A surface rich in lysine, arginine and acidic side chains is an awkward place to bind. Charged groups are well solvated, and a partner that strips away their water must repay them with hydrogen bonds or opposite charges, while making use of whatever nonpolar surface it can reach. The site studied here, a patch of loops and strands on the secondary thiamine-phosphate synthase enzyme, posed this problem to a helical minibinder of 94 residues.

Target sequence: MFSQLTIKTNKKIDFVDLTAEIKKKISDSKIKSGLIQINIPHTTAAVTINENADPDVKEDIKKEINKLIPFQDDYQHLEGNSAAHIKSSLFGNDQSIIFEDGKLKLGTWQGIYFCEFDGPRKRLVNLKIIKA

Starting binder sequence: SREFRERYRRLRRPLREAVRRLINKYQPGFEKVDGAESVYNRIANVIARRRAEGASREEVKRAAREVFEEDYPYLAEGLDVDKFVDEVIELAEQ

The predicted pose of the binder on its target:
């Protein structure tokens, strides 16, 4: 079962919590057990699973990744957004998450973040629910 | 090609400055948005790439309409994208 989220990111670097939206897609599917595949069809954004309970965690992640991959360097990409491309590759463009009894098998503190590296922008998130 | 890369490089900066000025004219306060420069950069890069490829004005306008519709529909509200493209190119060529 394929579906798509449309989101609007609001800053250059923006981590958007998708957890509630993805839970709703599973509930609406009426499928109780399987996998949900999350795919980011963008070269300057990503998806990651990390703590969403304390917002300081994502702020620390943003700070440290921007320090490690600075916006400006001797990049050769003519579009001028090489840092966003690198961060996209480092975080990754997909996640596969088990669900059982209609519930994502996430740890207590785990959430699903859409990671914007070149915003603000309208973005797409591809979801594939696989009954298993 | 090297010729394409040189043309694109020459076009990009003046087009980005024109995009910045005209978006700020039509959307006062947008310059304060965190990431506004990424928006100017992406719109300008689409225009610059098509012009460096030798695309017609109509082909440039079509590419611009697509980027506004797909990436920045909220900016397109109250903006005539075709007129915006004409103004950007004219301003960048001064």
């Amino acid at each position: 079962m394929f579906s798509q989220l449309t989101i609007k990111t609001n800053k250059k670097i923006d981590f958007v919590d998708l957890t509630a939206e993805i839970k709703k897609k599973i509930s609406d599917s009426k499928i109780k057990s399987g996998l949900i595949q999350i795919n980011i069809p963008h070269t300057t954004a990503a998806v990651t699973i990390n703590e969403n309970a304390d917002p300081d965690v994502k702020e620390d992640i943003k700070k440290e990744i921007n320090k490690l991959i600075p916006f400006q360097d001797d990049y050769q990409h003519l579009e001028g957004n090489s840092a966003a491309h690198i961060k996209s590759s480092l975080f990754g463009n997909d996640q596969s998450i088990i669900f059982e009894d209609g519930k994502l098998k996430l740890g207590t503190w785990q959430g699903i973040y859409f990671c914007e590296f070149d915003g603000p922008r309208k973005r797409l998130v591809n979801l594939k629910i696989i009954k298993a | 090609s090297r010729e394409f890369r040189e043309r694109y490089r020459r076009l990009r900066r003046p087009l980005r400055e024109a995009v910045r000025r005209l978006i700020n004219k039509y959307q006062p306060g947008f310059e304060k948005v965190d990431g506004a420069e990424s928006v100017y950069n992406r719109i300008a890069n689409v225009i610059a790439r098509r012009r460096a490829e030798g695309a017609s004005r109509e082909e440039v306008k079509r590419a611009a309409r697509e980027v506004f519709e797909e990436d920045y529909p909220y900016l397109a509200e109250g903006l005539d994208v075709d007129k915006f493209v004409d103004e950007v190119i004219e301003l960048a060529e001064q």

The structures and outcomes below were all predictions, with no binding experiments behind them.

In the starting model, the binder's first helix lay against target Leu78, and a binder loop ran past target Lys11, Lys12 and Pro120. The second helix reached target Lys12, Glu79, Asp118, Pro120 and Arg121, while the third and fourth met the target's strand residues Lys8, Arg121 and Lys122. A script made each variant by mutating the parent sequence, meaning the best design up to that point.

G35Q placed a side chain on binder Gly35, a loop residue that only grazed target Lys12, Gly119 and Pro120. The predicted loss was large, and the variant could not be placed on the target with confidence. Glycine probably suited this spot because it allowed a close approach, or because the loop needed backbone angles that other residues adopt poorly.

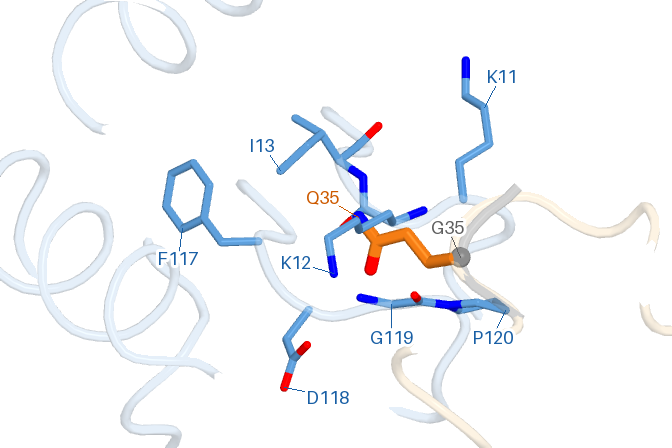
G35Q is overlaid on the parent's pose near target Lys12, Gly119 and Pro120, with the old side chain gray, the new one orange and target residues blue. Each close-up shows one of several predicted models, with close polar atoms joined by dashes; only those that persist from model to model count as bonds in the text.

Y8L replaced the binder's Tyr8, which rested against target Leu78 from the first helix. The variant ranked about level with the parent sequence and was not adopted. The new leucine also met target Leu78, suggesting that an aliphatic side chain could supply this nonpolar contact about as well as a ring.

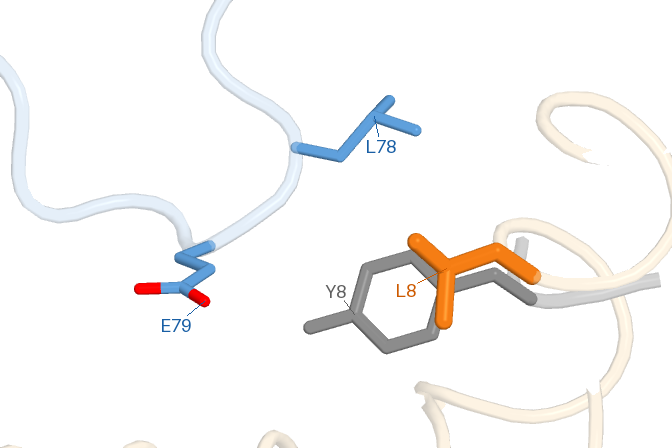
Y8L is shown beside target Leu78 and Glu79.

R12F+Y74W changed two separate parts of the binder: Arg12 had hydrogen-bonded to the backbone of target Leu78, and Tyr74, in the fourth helix, had leaned on target Lys8. The modelled interaction got stronger, and this variant became the parent sequence. Binder Trp74 covered target Lys8, Pro120, Arg121 and Lys122, whereas Phe12 only brushed target Leu78 and Glu79, and binder Asn45 lost its bond to the backbone of target Glu79. A broad indole ring can lie across proline and the hydrocarbon stems of basic residues, making tryptophan the likelier contributor, although neither mutation was tested alone.

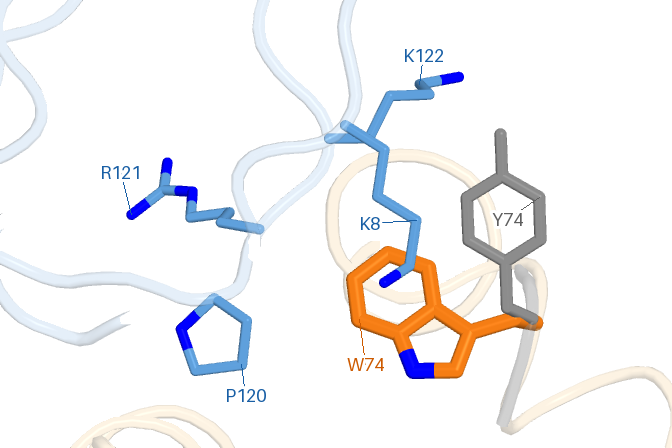
Y74W is shown with target Lys8, Pro120, Arg121 and Lys122.

D71Y altered binder Asp71 in the third helix, which lay against target Arg121, formed a salt bridge with it and shared a backbone hydrogen bond with target Lys122. The variant scored below its parent. Tyrosine preserved the packing and the backbone bond but not the charge pair, the most plausible source of the loss. Elsewhere, binder Arg42 gained a salt bridge to target Asp118, and binder Ser38 stopped packing against that residue.

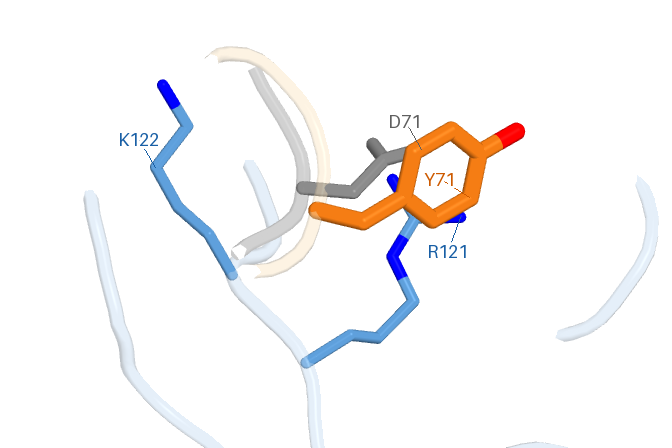
D71Y appears next to target Arg121 and Lys122.

R42E reversed the charge of binder Arg42, a second-helix residue that touched target Arg121 even though both were positive. The mutation was predicted to weaken binding greatly, and no reliable pose emerged. Judging from that one pair would have suggested the opposite. The target's acidic Glu79 and Asp118 were also nearby, however, so a carboxylate may have met more repulsion than it relieved.

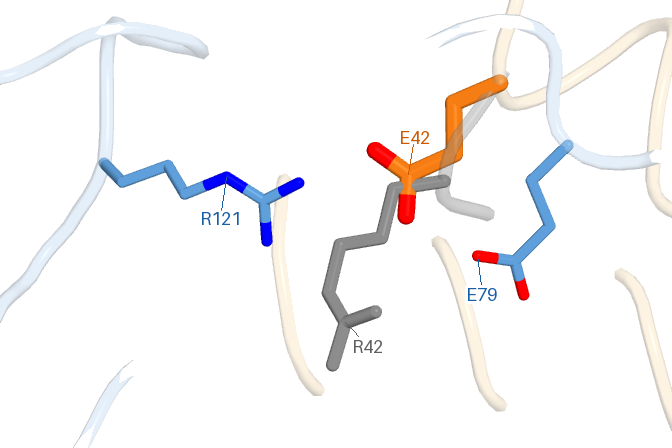
R42E is drawn with target Glu79 and Arg121.

N41H+D71E changed binder Asn41, by now only in glancing contact with target Glu79, and lengthened binder Asp71, the salt-bridge partner of target Arg121. The pair ranked lower than the parent sequence. Binder His41 remained peripheral, and Glu71 kept the aspartate's packing, salt bridge and backbone bond. The contacts therefore did not explain the loss, which could have come from either mutation.

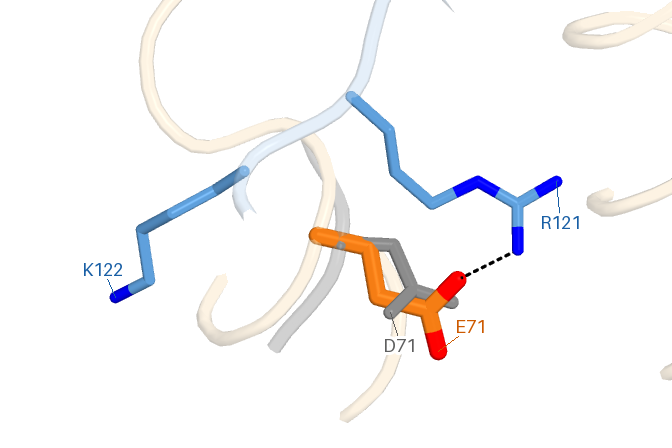
D71E is shown beside target Arg121 and Lys122.

E70D shortened binder Glu70, a third-helix residue that scarcely reached target Lys122. Predicted binding was essentially unchanged, and the parent was retained. Aspartate made the same faint contact, as might be expected when charge is conserved at the rim of an interface.

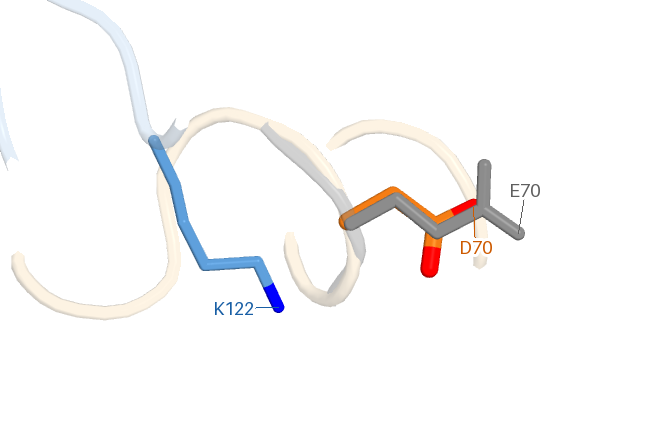
E70D is drawn near target Lys122.

D34G+D71H removed two binder carboxylates. Asp34, in the loop, had rested on target Lys11 and bonded backbone to backbone with target Lys12, while binder Asp71 had engaged target Arg121 and Lys122. The variant scored far below the parent and had no dependable binding geometry. Taking negative charge away from two basic patches at once may have been the cause, but the separate effects could not be resolved.

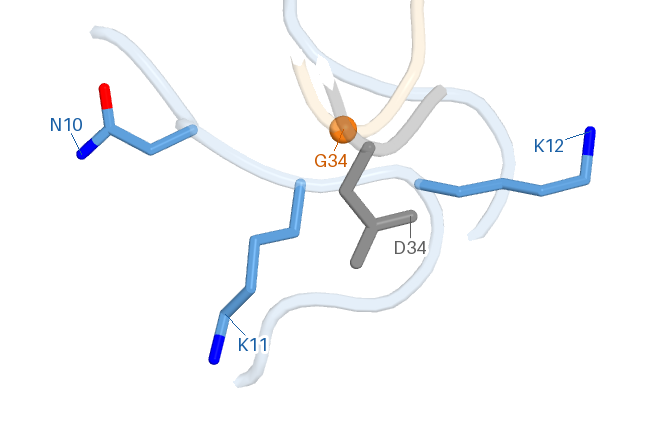
D34G is overlaid on the parent's pose beside target Asn10, Lys11 and Lys12.

W74E put an acid in place of binder Trp74, whose ring spanned target Lys8, Pro120, Arg121 and Lys122. The modelled interaction became much weaker. Glutamate formed a salt bridge with target Lys8 but gave up the broad packing. This single mutation supported the importance of the tryptophan, and suggested that an exposed charge pair was a poor trade for buried surface, even among positive residues.

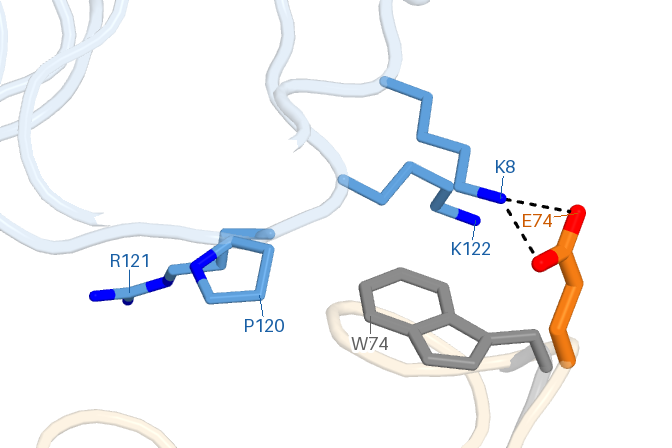
W74E appears with target Lys8, Pro120, Arg121 and Lys122.

D34G+E70K removed the side chain of binder Asp34 from target Lys11 and reversed the charge of binder Glu70, on the fringe of target Lys122. The result was a predicted loss. Binder Gly34 kept the backbone bond to target Lys12 but no longer packed against its neighbour, and binder Lys70 made little contact. Lost packing or a more positive binder facing lysines could each have contributed. Since a pose survived here, D34G alone seemed unlikely to explain its disappearance in D34G+D71H.

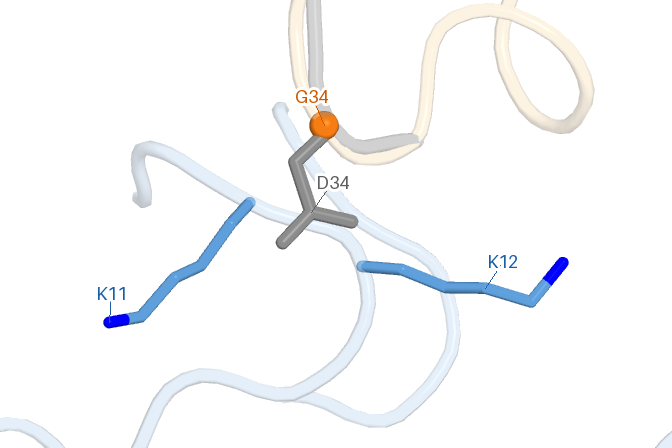
D34G is shown next to target Lys11 and Lys12.

S38E enlarged binder Ser38, which sat against target Asp118 from the second helix and hydrogen-bonded to both it and target Lys12. This variant ranked lower. Glutamate packed and formed a salt bridge with target Lys12 but lost target Asp118. New bonds from binder Arg5 and Tyr8 to the target backbone, and a salt bridge from binder Arg49 to target Glu79, did not compensate. A small hydroxyl, able to donate and accept hydrogen bonds, probably fitted between opposite charges better than a carboxylate that repelled one of them.

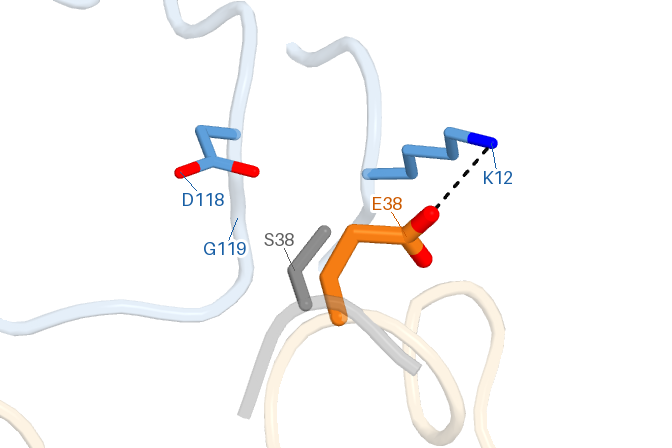
S38E is drawn with target Lys12, Asp118 and Gly119.

G35F+D71Q put a ring on binder Gly35, close to target Gly119 and Pro120, and neutralized binder Asp71 opposite target Arg121. A large predicted loss followed, with no trustworthy model of the complex. Neither mutation was isolated, but the result agreed with the earlier signs that position 35 had little room and position 71 favored a charge.

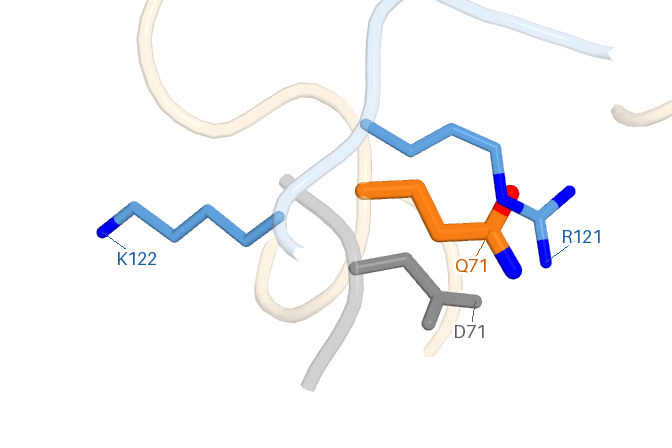
D71Q appears beside target Arg121 and Lys122.

R42A+E69R trimmed binder Arg42 back from target Arg121 and reversed the charge of binder Glu69, which only skimmed target Lys122. Together they were predicted to weaken binding. Binder Ala42 had no consistent partner and Arg69 stayed marginal, although the backbone of binder Glu70 gained a hydrogen bond to target Lys122. The arginine's packing may have been worth more than its repulsion cost, though the added positive charge at position 69 could also have hurt.

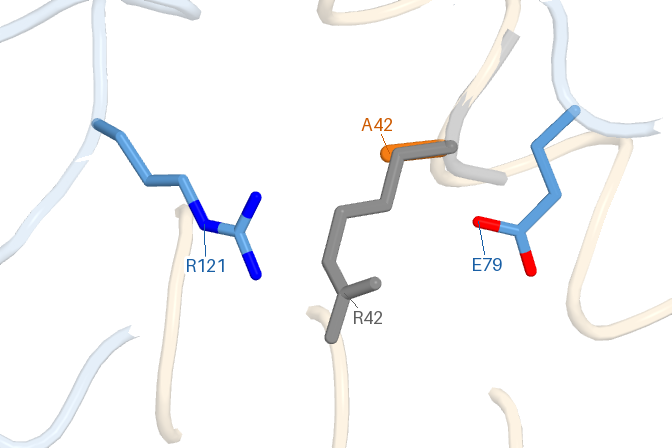
R42A is shown with target Glu79 and Arg121.

R42Y+N45R changed neighbouring turns of the binder's second helix, where Arg42 touched target Arg121 and Asn45 packed and hydrogen-bonded with target Glu79. The variant scored below the parent sequence. Binder Tyr42 still met target Arg121, and Arg45 bonded to the backbone of target Glu79 while contacting both it and target Asn81. Binder Arg5 and Arg49 gained polar contacts too. These contacts offered no clear reason for the loss, a reminder that a busier interface need not rank higher.

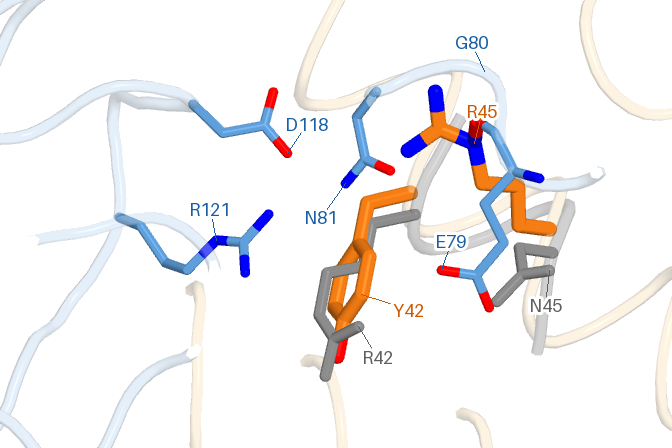
R42Y+N45R is drawn with target Glu79, Asn81, Asp118 and Arg121.

D34W introduced a bulky ring at binder Asp34, where the loop ran along target Lys11 and Lys12. The modelled interaction got far weaker, and the binder's placement became uncertain. Tryptophan may have crowded the backbone pairing that glycine had been able to keep, besides removing an acid from beside the lysines.

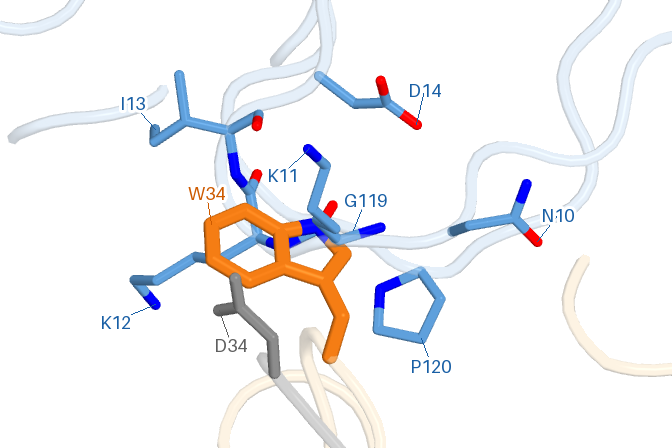
D34W is overlaid on the parent's pose near target Lys11, Lys12, Gly119 and Pro120.

R5V shortened binder Arg5, which lay across target Leu78 from the first helix. The mutation brought a predicted loss. Valine hardly reached the leucine, suggesting that arginine's long stem had provided useful nonpolar contact. Valine's branched side chain is also less favorable in a helix.

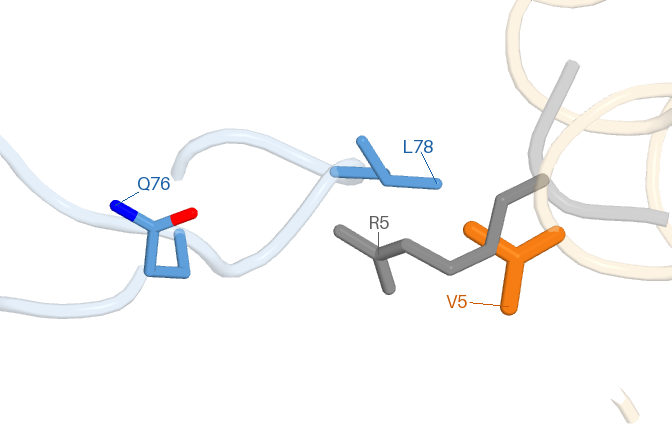
R5V appears near target Gln76 and Leu78.

N45Y exchanged binder Asn45, which touched and hydrogen-bonded to target Glu79, for an aromatic residue. It was predicted to strengthen binding and was carried forward with Phe12 and Trp74 in the new parent sequence. Binder Tyr45 gave up the hydrogen bond but lay against both target Leu78 and Glu79. Around it, binder Arg5 and Tyr8 bonded to the backbones of target Gln76 and Leu78, respectively, and binder Arg42 formed a salt bridge with target Glu79. The ring probably filled space against this loop and helped its neighbours settle.

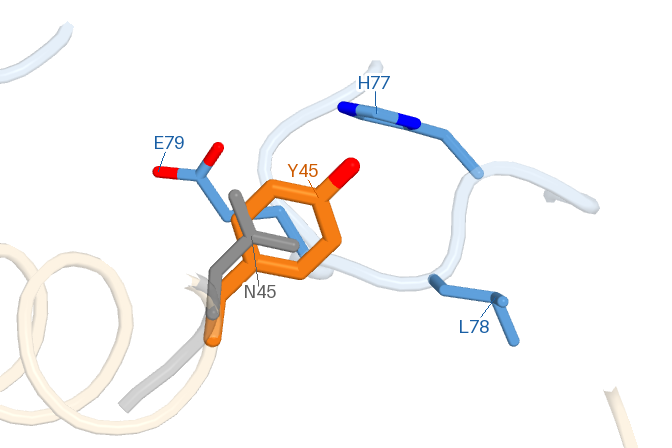
N45Y is shown with target His77, Leu78 and Glu79.

Y8L+Y45N replaced two binder tyrosines: Tyr8, now both packed and hydrogen-bonded to target Leu78, and Tyr45, which covered target Leu78 and Glu79. The variant ranked lower than its parent. Binder Leu8 kept only the packing, and Asn45 returned to target Glu79 alone. Binder Arg9 and Phe12 gained contacts with this loop, but Arg5 lost its packing and Arg42 its salt bridge. Undoing N45Y plausibly explained the loss, although the formerly neutral Y8L now removed a hydrogen bond as well.

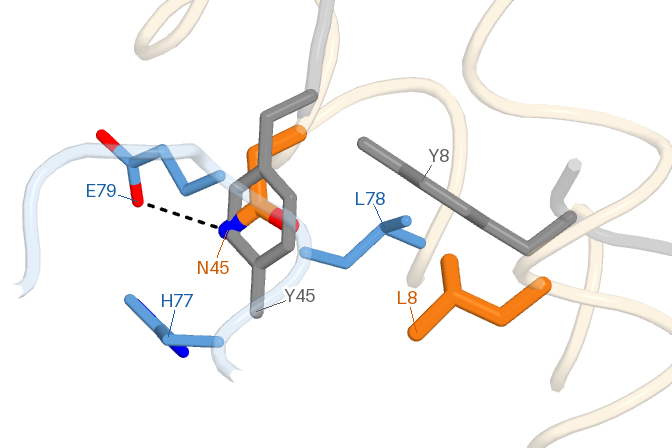
Y8L+Y45N is drawn beside target His77, Leu78 and Glu79.

R5V+Y45W changed binder Arg5, which engaged target Leu78 and the backbone of target Gln76, and enlarged the ring of binder Tyr45 over target Leu78 and Glu79. The modelled interaction weakened. Binder Val5 touched the leucine but lost the backbone bond, and Trp45 met only target Glu79, while binder Arg9 gained contact with target Leu78. Because R5V had already been unfavorable alone, the effect of the tryptophan remained uncertain.

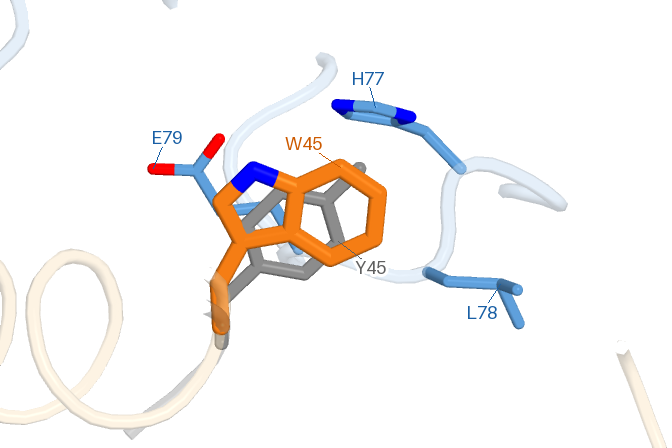
Y45W appears with target His77, Leu78 and Glu79.

The best design overall carried R12F+N45Y+Y74W. It scored far above the starting binder, and its interface was predicted with confidence.

Final binder sequence: SREFRERYRRLFRPLREAVRRLINKYQPGFEKVDGAESVYNRIAYVIARRRAEGASREEVKRAAREVFEEDYPWLAEGLDVDKFVDEVIELAEQ

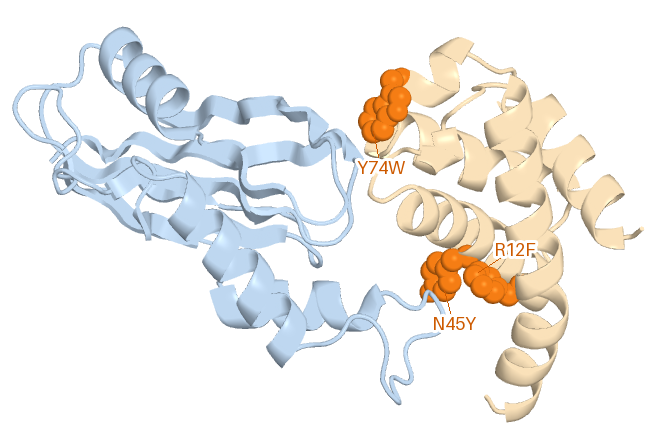
The final complex is shown with the target pale blue, the binder pale orange and the side chains changed by R12F+N45Y+Y74W as orange spheres.

The predictions favored a binder that laid aromatic rings over two parts of this charged site: tryptophan at position 74 across target Lys8, Pro120, Arg121 and Lys122, and tyrosine at position 45 over target Leu78 and Glu79. Binder Arg5 and Tyr8 supported the latter patch with packing and bonds to the target backbone. Binder Phe12 had no demonstrated benefit of its own, and the packing residues Val33, Val39, Tyr72 and Pro73 of the binder were never varied.

Elsewhere the models preferred closely fitted, mostly polar residues on the binder: Asp34 against target Lys11 and Lys12, glycine at position 35, the small hydroxyl of Ser38 between target Lys12 and Asp118, Arg42 within reach of target Glu79, and Asp71 paired with target Arg121. They disfavored bulk at binder positions 34 and 35, valine at position 5 and loss of the acid at position 71. They also argued against adding an acid merely because a positive target residue lay nearby, since glutamate at binder positions 38, 42 and 74 each gave a predicted loss, even where a new salt bridge formed.